# Tuning a nanobody against an Actinomycetota ATPase

The target is an ATPase from Actinomycetota, possibly just one domain of it: MRVTSLFLADHAQAVNGKLYVTGGAWDTINARAFPVTHPHLSVCLALEVGWEDHNREVRVEVKLLDADGRSLLPGPVGGVTTARRGPDAEPGDTTPLLLVFNLLGLRFDRPGDNTVSVEIDGVPSGHVRLKVRQRGAHPQPPAP

The starting design is this nanobody: EVQLVESGGGLVQAGGSLRLSCVASGITLRRFQNAWYRQPPGNERDWVATILATRTYYADSVKGRFTVSRDNAKNTLYLQMNSLEPEDTATYYCWDNQLNIWGQGTLVTVSS

Modelled complex:
Amino acid sequence: MRVTSLFLADHAQAVNGKLYVTGGAWDTINARAFPVTHPHLSVCLALEVGWEDHNREVRVEVKLLDADGRSLLPGPVGGVTTARRGPDAEPGDTTPLLLVFNLLGLRFDRPGDNTVSVEIDGVPSGHVRLKVRQRGAHPQPPAP
Amino acid sequence: EVQLVESGGGLVQAGGSLRLSCVASGITLRRFQNAWYRQPPGNERDWVATILATRTYYADSVKGRFTVSRDNAKNTLYLQMNSLEPEDTATYYCWDNQLNIWGQGTLVTVSS
């Protein structure tokens, strides 16, 4: 099975085979001062479940790494779920598996480029950038 | 209606033990992440412990003293707290990652 979508959102839920997303697909947090705590974001993930993946256990882990490869998460984020075919699936069909992982209380001590990384069964399977920028801290105009 | 309800908090002397419970209704606790957080008076909410399927993870400050567990038949998350210290004084919350929902909290006070 493979990752078909990976993006960040202000909030999301996976309900009845659909993602419900508020404020999706951004990649930048702007802050006036540091350190800053970002209270919450959702990591939205869609996997393609093939016919042969039915009843497979899938372990998903989400990491948030700074530019030096250090974790910014206070504790691990992830889950174990069972991949299911859709109720009407036929051989050769695929079905999405939709997952949301919430990241809470993210502390950033400085601006920088960070990476949200997803591992499936211990294998790196996708990533998105999470940029943190200082904005609006001074009266002077921003650089071009 | 989806709810998480914590109980088991109270006043305890340093060195004592408490067991917190979090009963879920309207959702089934699953092999996805459930966690305990705590908010000390006047401070931000801090991570305490996480359960992912059968694996457990702890903040360094509680490692070896606290144990998180889940009873799927009772739809209940537990936190066993031993060797309590005054620094453990906080409101304790359970959290479900699937829906990003919190309980109302249960206060734990550890006196010297």
């Amino acid at each position: 099975m493979r990752v078909t979508s990976l993006f960040l959102a202000d909030h999301a839920q996976a309900v009845n085979g659909k993602l419900y997303v508020t404020g999706g697909a951004w990649d930048t947090i702007n802050a006036r001062a540091f350190p800053v705590t970002h209270p919450h974001l959702s990591v939205c993930l869609a996997l393609e479940v093939g016919w042969e993946d039915h009843n497979r256990e899938v372990r998903v882990e989400v990491k948030l790494l700074d530019a030096d490869g250090r974790s910014l998460l206070p504790g691990p984020v992830g889950g174990v779920t069972t991949a299911r075919r859709g109720p009407d699936a036929e051989p050769g069909d695929t079905t999405p598996l939709l997952l949301v992982f919430n990241l809470l209380g993210l502390r950033f001590d400085r601006p920088g480029d960070n990476t949200v990384s997803v591992e499936i069964d211990g294998v790196p399977s996708g990533h998105v950038r999470l940029k943190v920028r200082q904005r609006g801290a001074h009266p002077q105009p921003p650089a071009p | 209606e989806v709810q998480l309800v914590e109980s088991g908090g109270g006043l305890v002397q340093a060195g004592g033990s408490l067991r917190l419970s979090c009963v879920a209704s309207g959702i089934t606790l699953r092999r996805f992440q459930n966690a305990w957080y705590r908010q000390p008076p006047g401070n931000e909410r801090d991570w305490v412990a996480t359960i992912l399927a059968t694996r457990t993870y702890y903040a360094d400050s509680v490692k070896g003293r606290f144990t998180v567990s889940r009873d799927n038949a009772k739809n209940t998350l537990y936190l066993q707290m031993n060797s309590l210290e005054p620094e453990d004084t906080a409101t304790y919350y359970c959290w479900d990652n699937q829906l990003n929902i919190w309980g109302q909290g249960t206060l734990v006070t550890v006196s010297s």

Numbering is sequential along each chain, with no antibody scheme. All structures and effects on binding here come from computational prediction, not from experiments at the bench.

The nanobody lies across a surface made mostly of strands. Its CDR1 and CDR2 cover the target stretch from Pro76 to Thr82, with framework Trp47 against the target's Pro74–Gly75–Pro76 loop. CDR3 gathers around target Asn102, while framework Tyr37 and Trp102 meet target Leu104. Each mutant is built on and compared with the baseline, the best design so far.

## 1. F32Q

In the model, F32Q makes the binder less sticky toward the target. Phe32 in CDR1 rests against target Gly79, Thr81 and Leu99, whereas glutamine finds no lasting partner. Binder Arg31 and Asn97 also lose hydrogen bonding. A flexible amide seems a poor replacement for the nonpolar ring, and Phe32 stays.

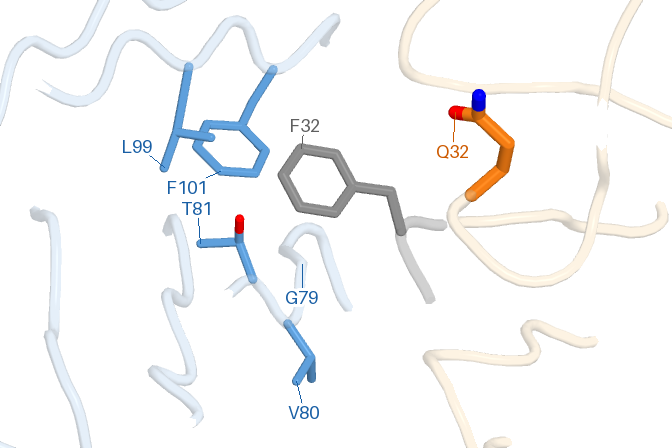
F32Q, with the old side chain in gray, the new in orange, and target residues including Gly79, Thr81 and Leu99 in blue. Here and below, any dashes link polar atoms that lie close in one sampled model; the description keeps to bonds found in a majority of the models.

## 2. Y57I

For Y57I, predicted binding is far lower. Tyr57 in CDR2 lies against target Pro76, and with isoleucine the nanobody cannot be placed reliably. Aromatic rings pair well with proline, and a branched aliphatic chain probably cannot offer the same flat face.

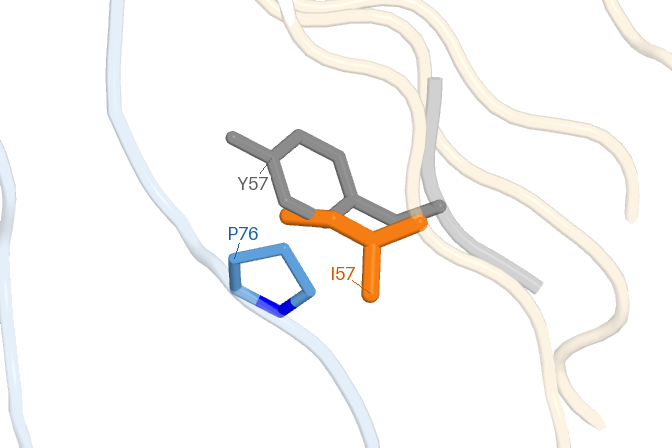
Y57I beside target Pro76.

## 3. N97L

The change is N97L, and the modelled hold is far looser. Asn97 in CDR3 hydrogen-bonds to both the backbone and side chain of target Asn102. Leucine is similar in size but lacks the amide, which may be why no convincing complex emerges.

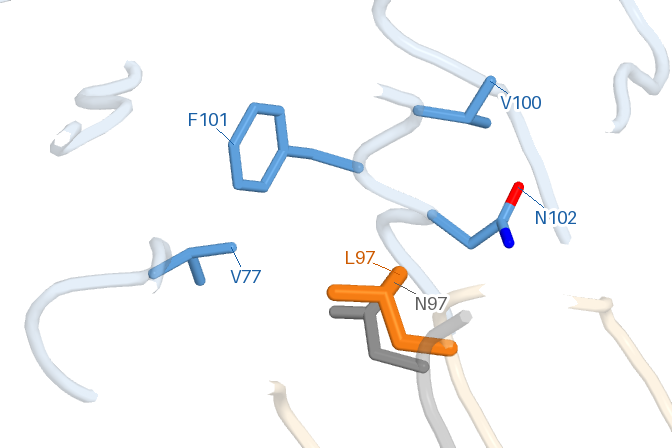
N97L near target Val100, Phe101 and Asn102.

## 4. W95M

W95M is predicted to make the nanobody bind much worse. Trp95 in CDR3 spans target Asn102 and Leu104; with methionine, the binding orientation becomes uncertain. Hydrophobic character alone apparently cannot replace the broad, rigid indole. The starting design remains the baseline.

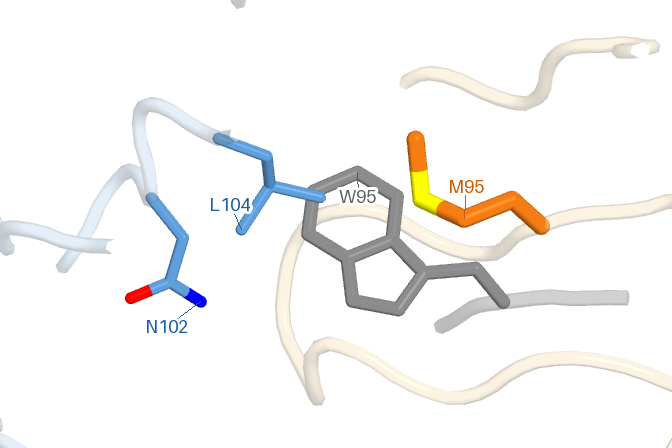
W95M beside target Asn102 and Leu104.

## 5. L52W

Here, L52W renders the binder stickier in the prediction. Leu52 in CDR2 reaches only target Gly78, while tryptophan also covers Arg59, Gly79 and Val80. Glycines leave a strand's backbone exposed, plausibly a good bed for a large, flat ring.

Elsewhere, binder Gln33 picks up target Val77, although Arg31 loses its hydrogen bond to target Thr82 and Phe32 leaves target Thr81. L52W joins the baseline.

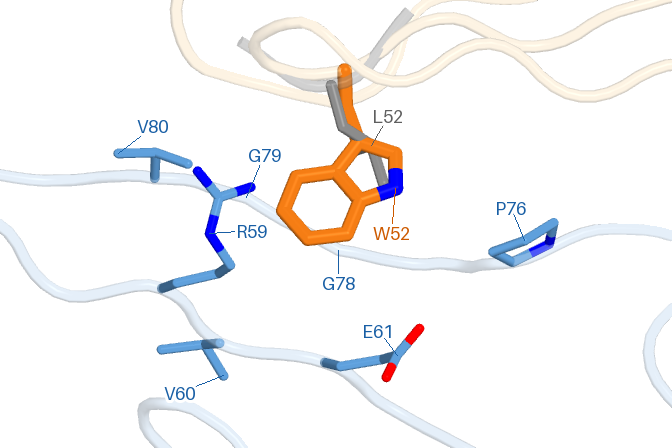
L52W among target Arg59, Gly78, Gly79 and Val80.

## 6. N97T

With N97T, computed binding is much lower. The hydrogen-bonded contact between binder Asn97 and target Asn102 gives way to a complex with no dependable arrangement. Threonine is polar, so its failure alongside leucine suggests that the reach and geometry of the amide matter. Asn97 is kept.

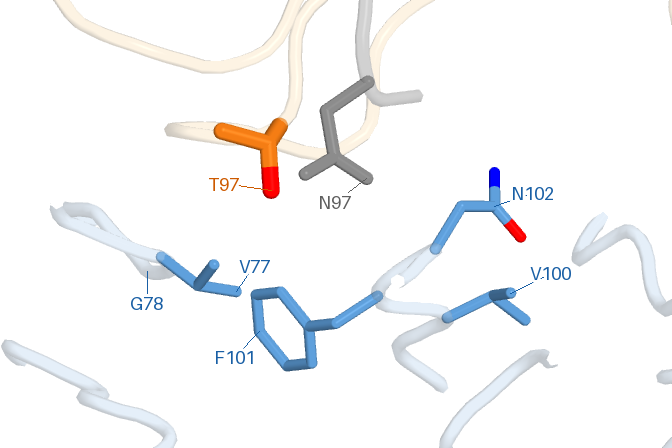
N97T near target Val100, Phe101 and Asn102.

## 7. F32Y

The substitution F32Y loosens the predicted hold. In this baseline, binder Phe32 touches target Leu99; tyrosine touches target Phe101 instead. The added hydroxyl may shift the ring without earning a hydrogen bond in return. Phenylalanine stays.

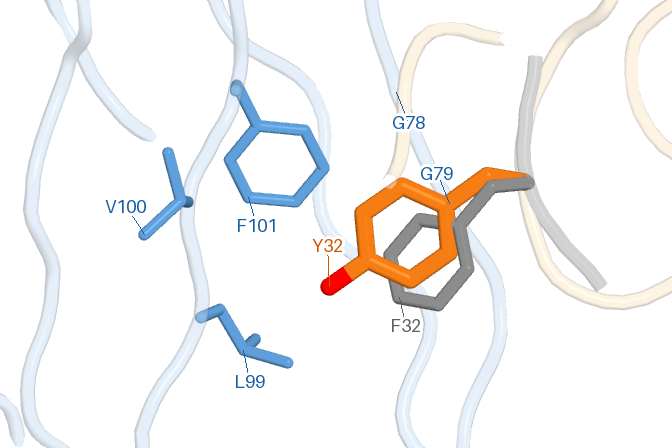
F32Y near target Leu99 and Phe101.

## 8. L99A

L99A is expected to make the nanobody bind far better. The binder's Leu99, in CDR3, only grazes target Gln13, whereas Ala99 hydrogen-bonds to it through its own backbone. Removing bulk probably lets the loop settle against the target strand.

Contacts shift farther away too. Binder Phe32 regains target Thr81, and binder Trp52 leaves target Val80 and hydrogen-bonds to the backbone of target Pro76, as binder Gln33 loses its bond there. The baseline is now L52W/L99A.

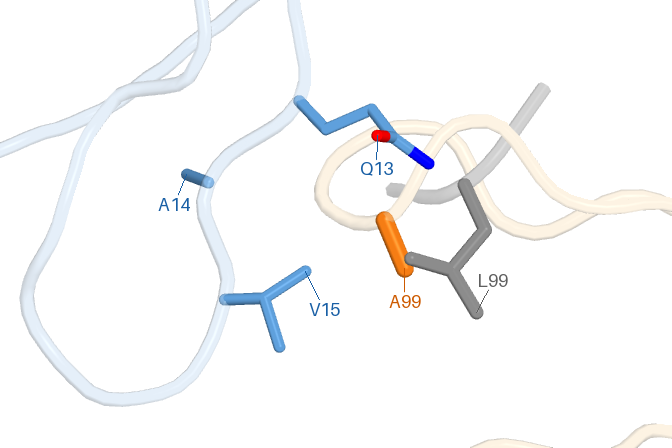
L99A beside target Gln13, Ala14 and Val15.

## 9. N97P

In the model, N97P leaves the binder far less sticky. Binder Asn97 now lies against target Phe101 as well as bonding to Asn102, and proline yields no trustworthy placement. It removes both the side-chain amide and the backbone NH and constrains the loop, any of which could undo that bonding.

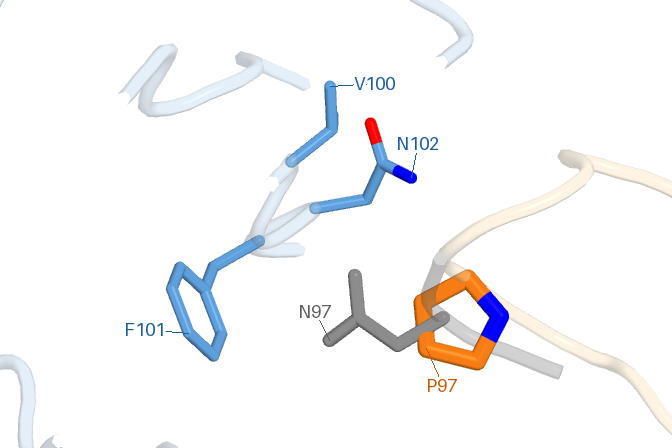
N97P beside target Val100, Phe101 and Asn102.

## 10. Q98M

For Q98M, predicted binding drops sharply. Binder Gln98 pairs backbone to backbone with target Ala14, while its side chain hydrogen-bonds to the backbone of target Val100. Methionine keeps the pairing and adds packing against target Ala14 and Leu99, but cannot bond to Val100. Binder Trp52 and Tyr57 also lose their hydrogen bonds to target Pro76. The new packing apparently does not repay these losses.

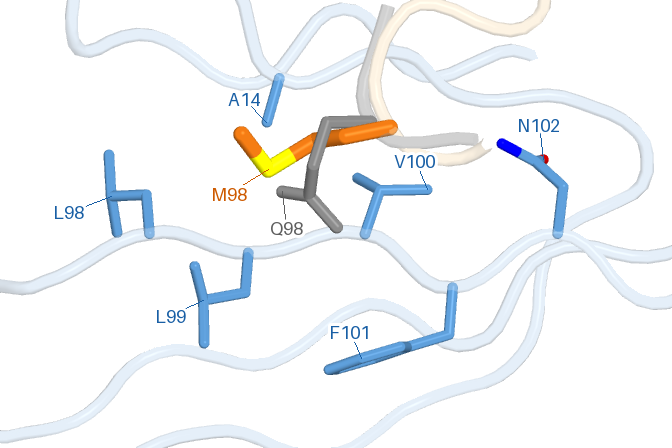
Q98M among target Ala14, Leu99 and Val100.

## 11. A99E

The change is A99E, and the computed grip is much looser. Glutamate merely brushes target Gln13, losing the backbone hydrogen bond that alanine makes, and binder Trp52 comes away from target Pro76. Renewed bulk may displace the loop, with an unpartnered charge perhaps adding to the cost.

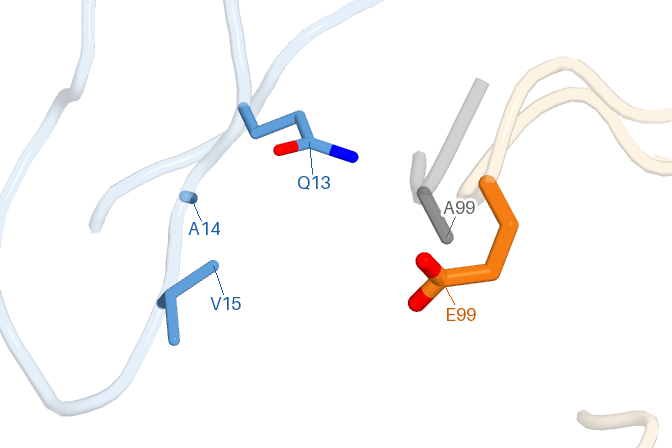
A99E beside target Gln13, Ala14 and Val15.

## 12. F32W

F32W makes the nanobody bind far worse in the prediction. Binder Phe32 now nestles among target Gly79, Thr81, Leu99 and Phe101, of which tryptophan keeps only Leu99. Binder Tyr57 also loses its hydrogen bond to target Pro76. The larger ring touches less, suggesting a site sized for phenylalanine.

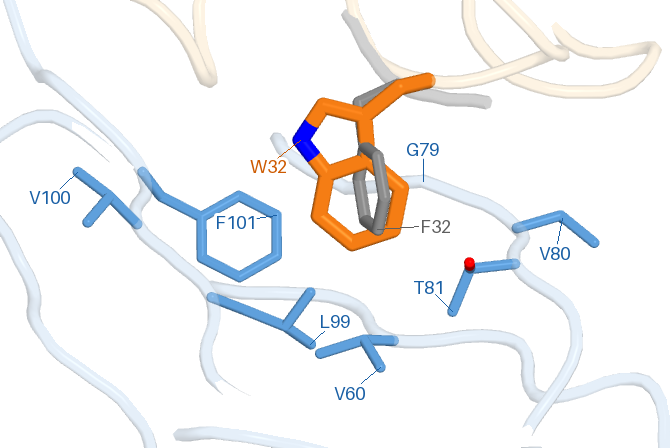
F32W among target Gly79, Thr81, Leu99 and Phe101.

## 13. Y57E

As modelled, Y57E renders the binder less sticky. Binder Tyr57 covers target Gly75 and Pro76 and hydrogen-bonds to the Pro76 backbone. Glutamate retains only the packing against Pro76, so its methylenes seem to do just part of the tyrosine's job.

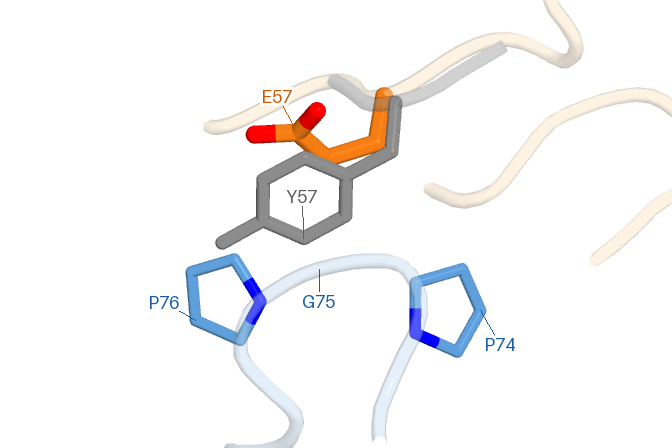
Y57E beside target Pro74, Gly75 and Pro76.

## 14. A53L

With A53L, expected binding is far lower. Ala53 in CDR2 skims target Val80, and leucine makes fuller contact. However, binder Phe32 loses target Gly79 and Phe101, and the hydrogen bond from binder Trp52 moves from the backbone of target Pro76 to that of Gly78. The added bulk may lever its neighbours out of position.

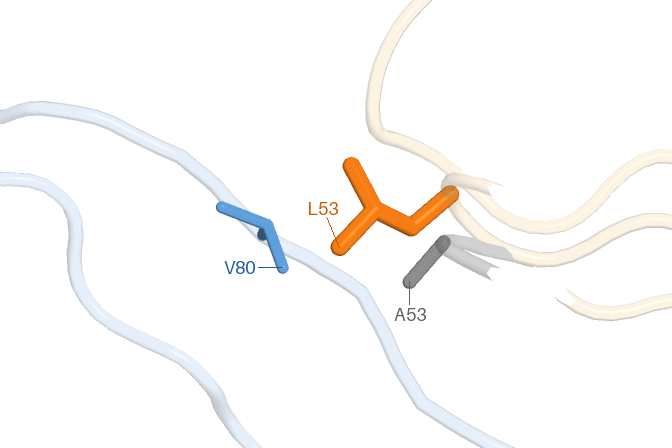
A53L beside target Val80.

## 15. A99Q

The substitution A99Q gives a looser predicted hold. Glutamine lightly touches target Gln13 and Ala14 without alanine's backbone hydrogen bond. Binder Gln33 gains a bond to the backbone of target Gly78, but binder Arg55 loses its salt bridge to target Glu61. Since leucine, glutamate and glutamine all trail alanine, size is the likely common problem.

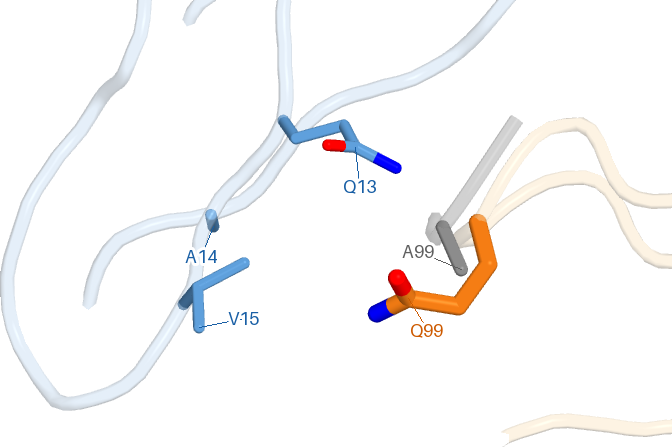
A99Q beside target Gln13, Ala14 and Val15.

## 16. Y57V

Y57V is computed to make the nanobody bind much worse. Valine still meets target Pro76, but lacks tyrosine's hydrogen bond to that backbone and its contact with target Gly75. As with isoleucine, a short, branched side chain appears ill suited to this loop.

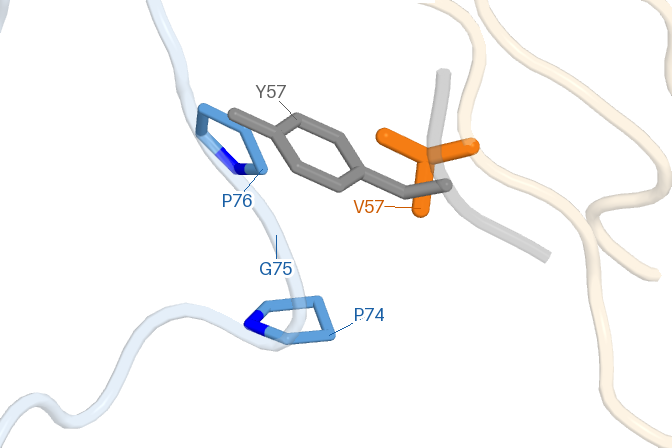
Y57V beside target Pro74, Gly75 and Pro76.

## 17. N100L

In the prediction, N100L renders the binder far less sticky. Asn100 in CDR3 hydrogen-bonds to target His11, His40 and the Ala12 backbone, and rests against target His11 and Asn102. Leucine's side chain can form none of those bonds, which probably explains why no clear binding mode remains. Asn100 is kept.

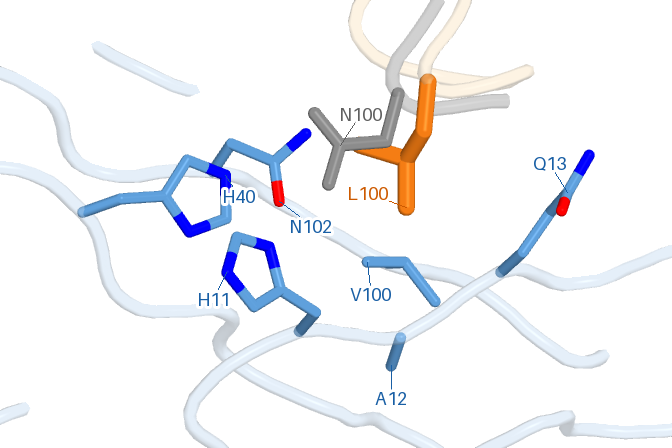
N100L among target His11, Ala12, His40 and Asn102.

## What this target wants from a binder

The best design overall is L52W/L99A, with a confidently modelled interface and far better predicted binding than the start: EVQLVESGGGLVQAGGSLRLSCVASGITLRRFQNAWYRQPPGNERDWVATIWATRTYYADSVKGRFTVSRDNAKNTLYLQMNSLEPEDTATYYCWDNQANIWGQGTLVTVSS

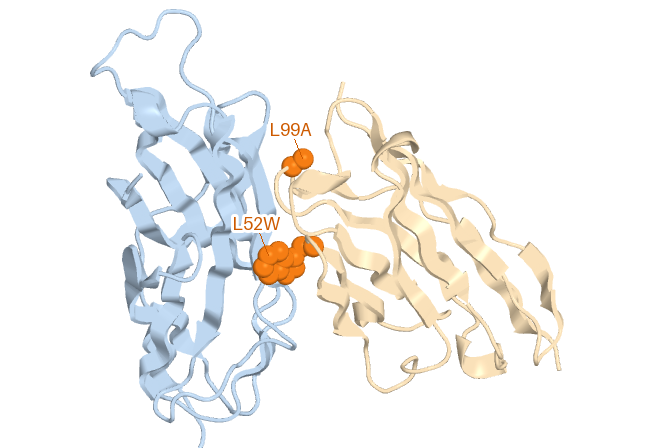
The final complex, with the target pale blue, the binder pale orange and the L52W/L99A side chains as orange spheres.

The predictions favor aromatic side chains over the target's glycine- and proline-rich stretch: tryptophan at binder position 52 across Pro76 to Gly79, tyrosine at 57 against Gly75 and Pro76, and phenylalanine at 32 among Gly79, Thr81, Leu99 and Phe101. They also favor keeping binder Trp95 over target Asn102 and Leu104.

Farther along CDR3, they favor well-placed hydrogen bonds. Binder Asn97 engages target Asn102, binder Gln98 reaches the target Val100 backbone, and binder Asn100 meets target His11 and His40. A small residue at binder position 99, alanine among those tried, seems to let the backbone reach target Gln13.

They argue against trading those amides for nonpolar groups, replacing the rings, or adding bulk at binder positions 53 and 99. Extra local packing can come at the expense of contacts elsewhere, so a substitution has to be judged across the whole interface.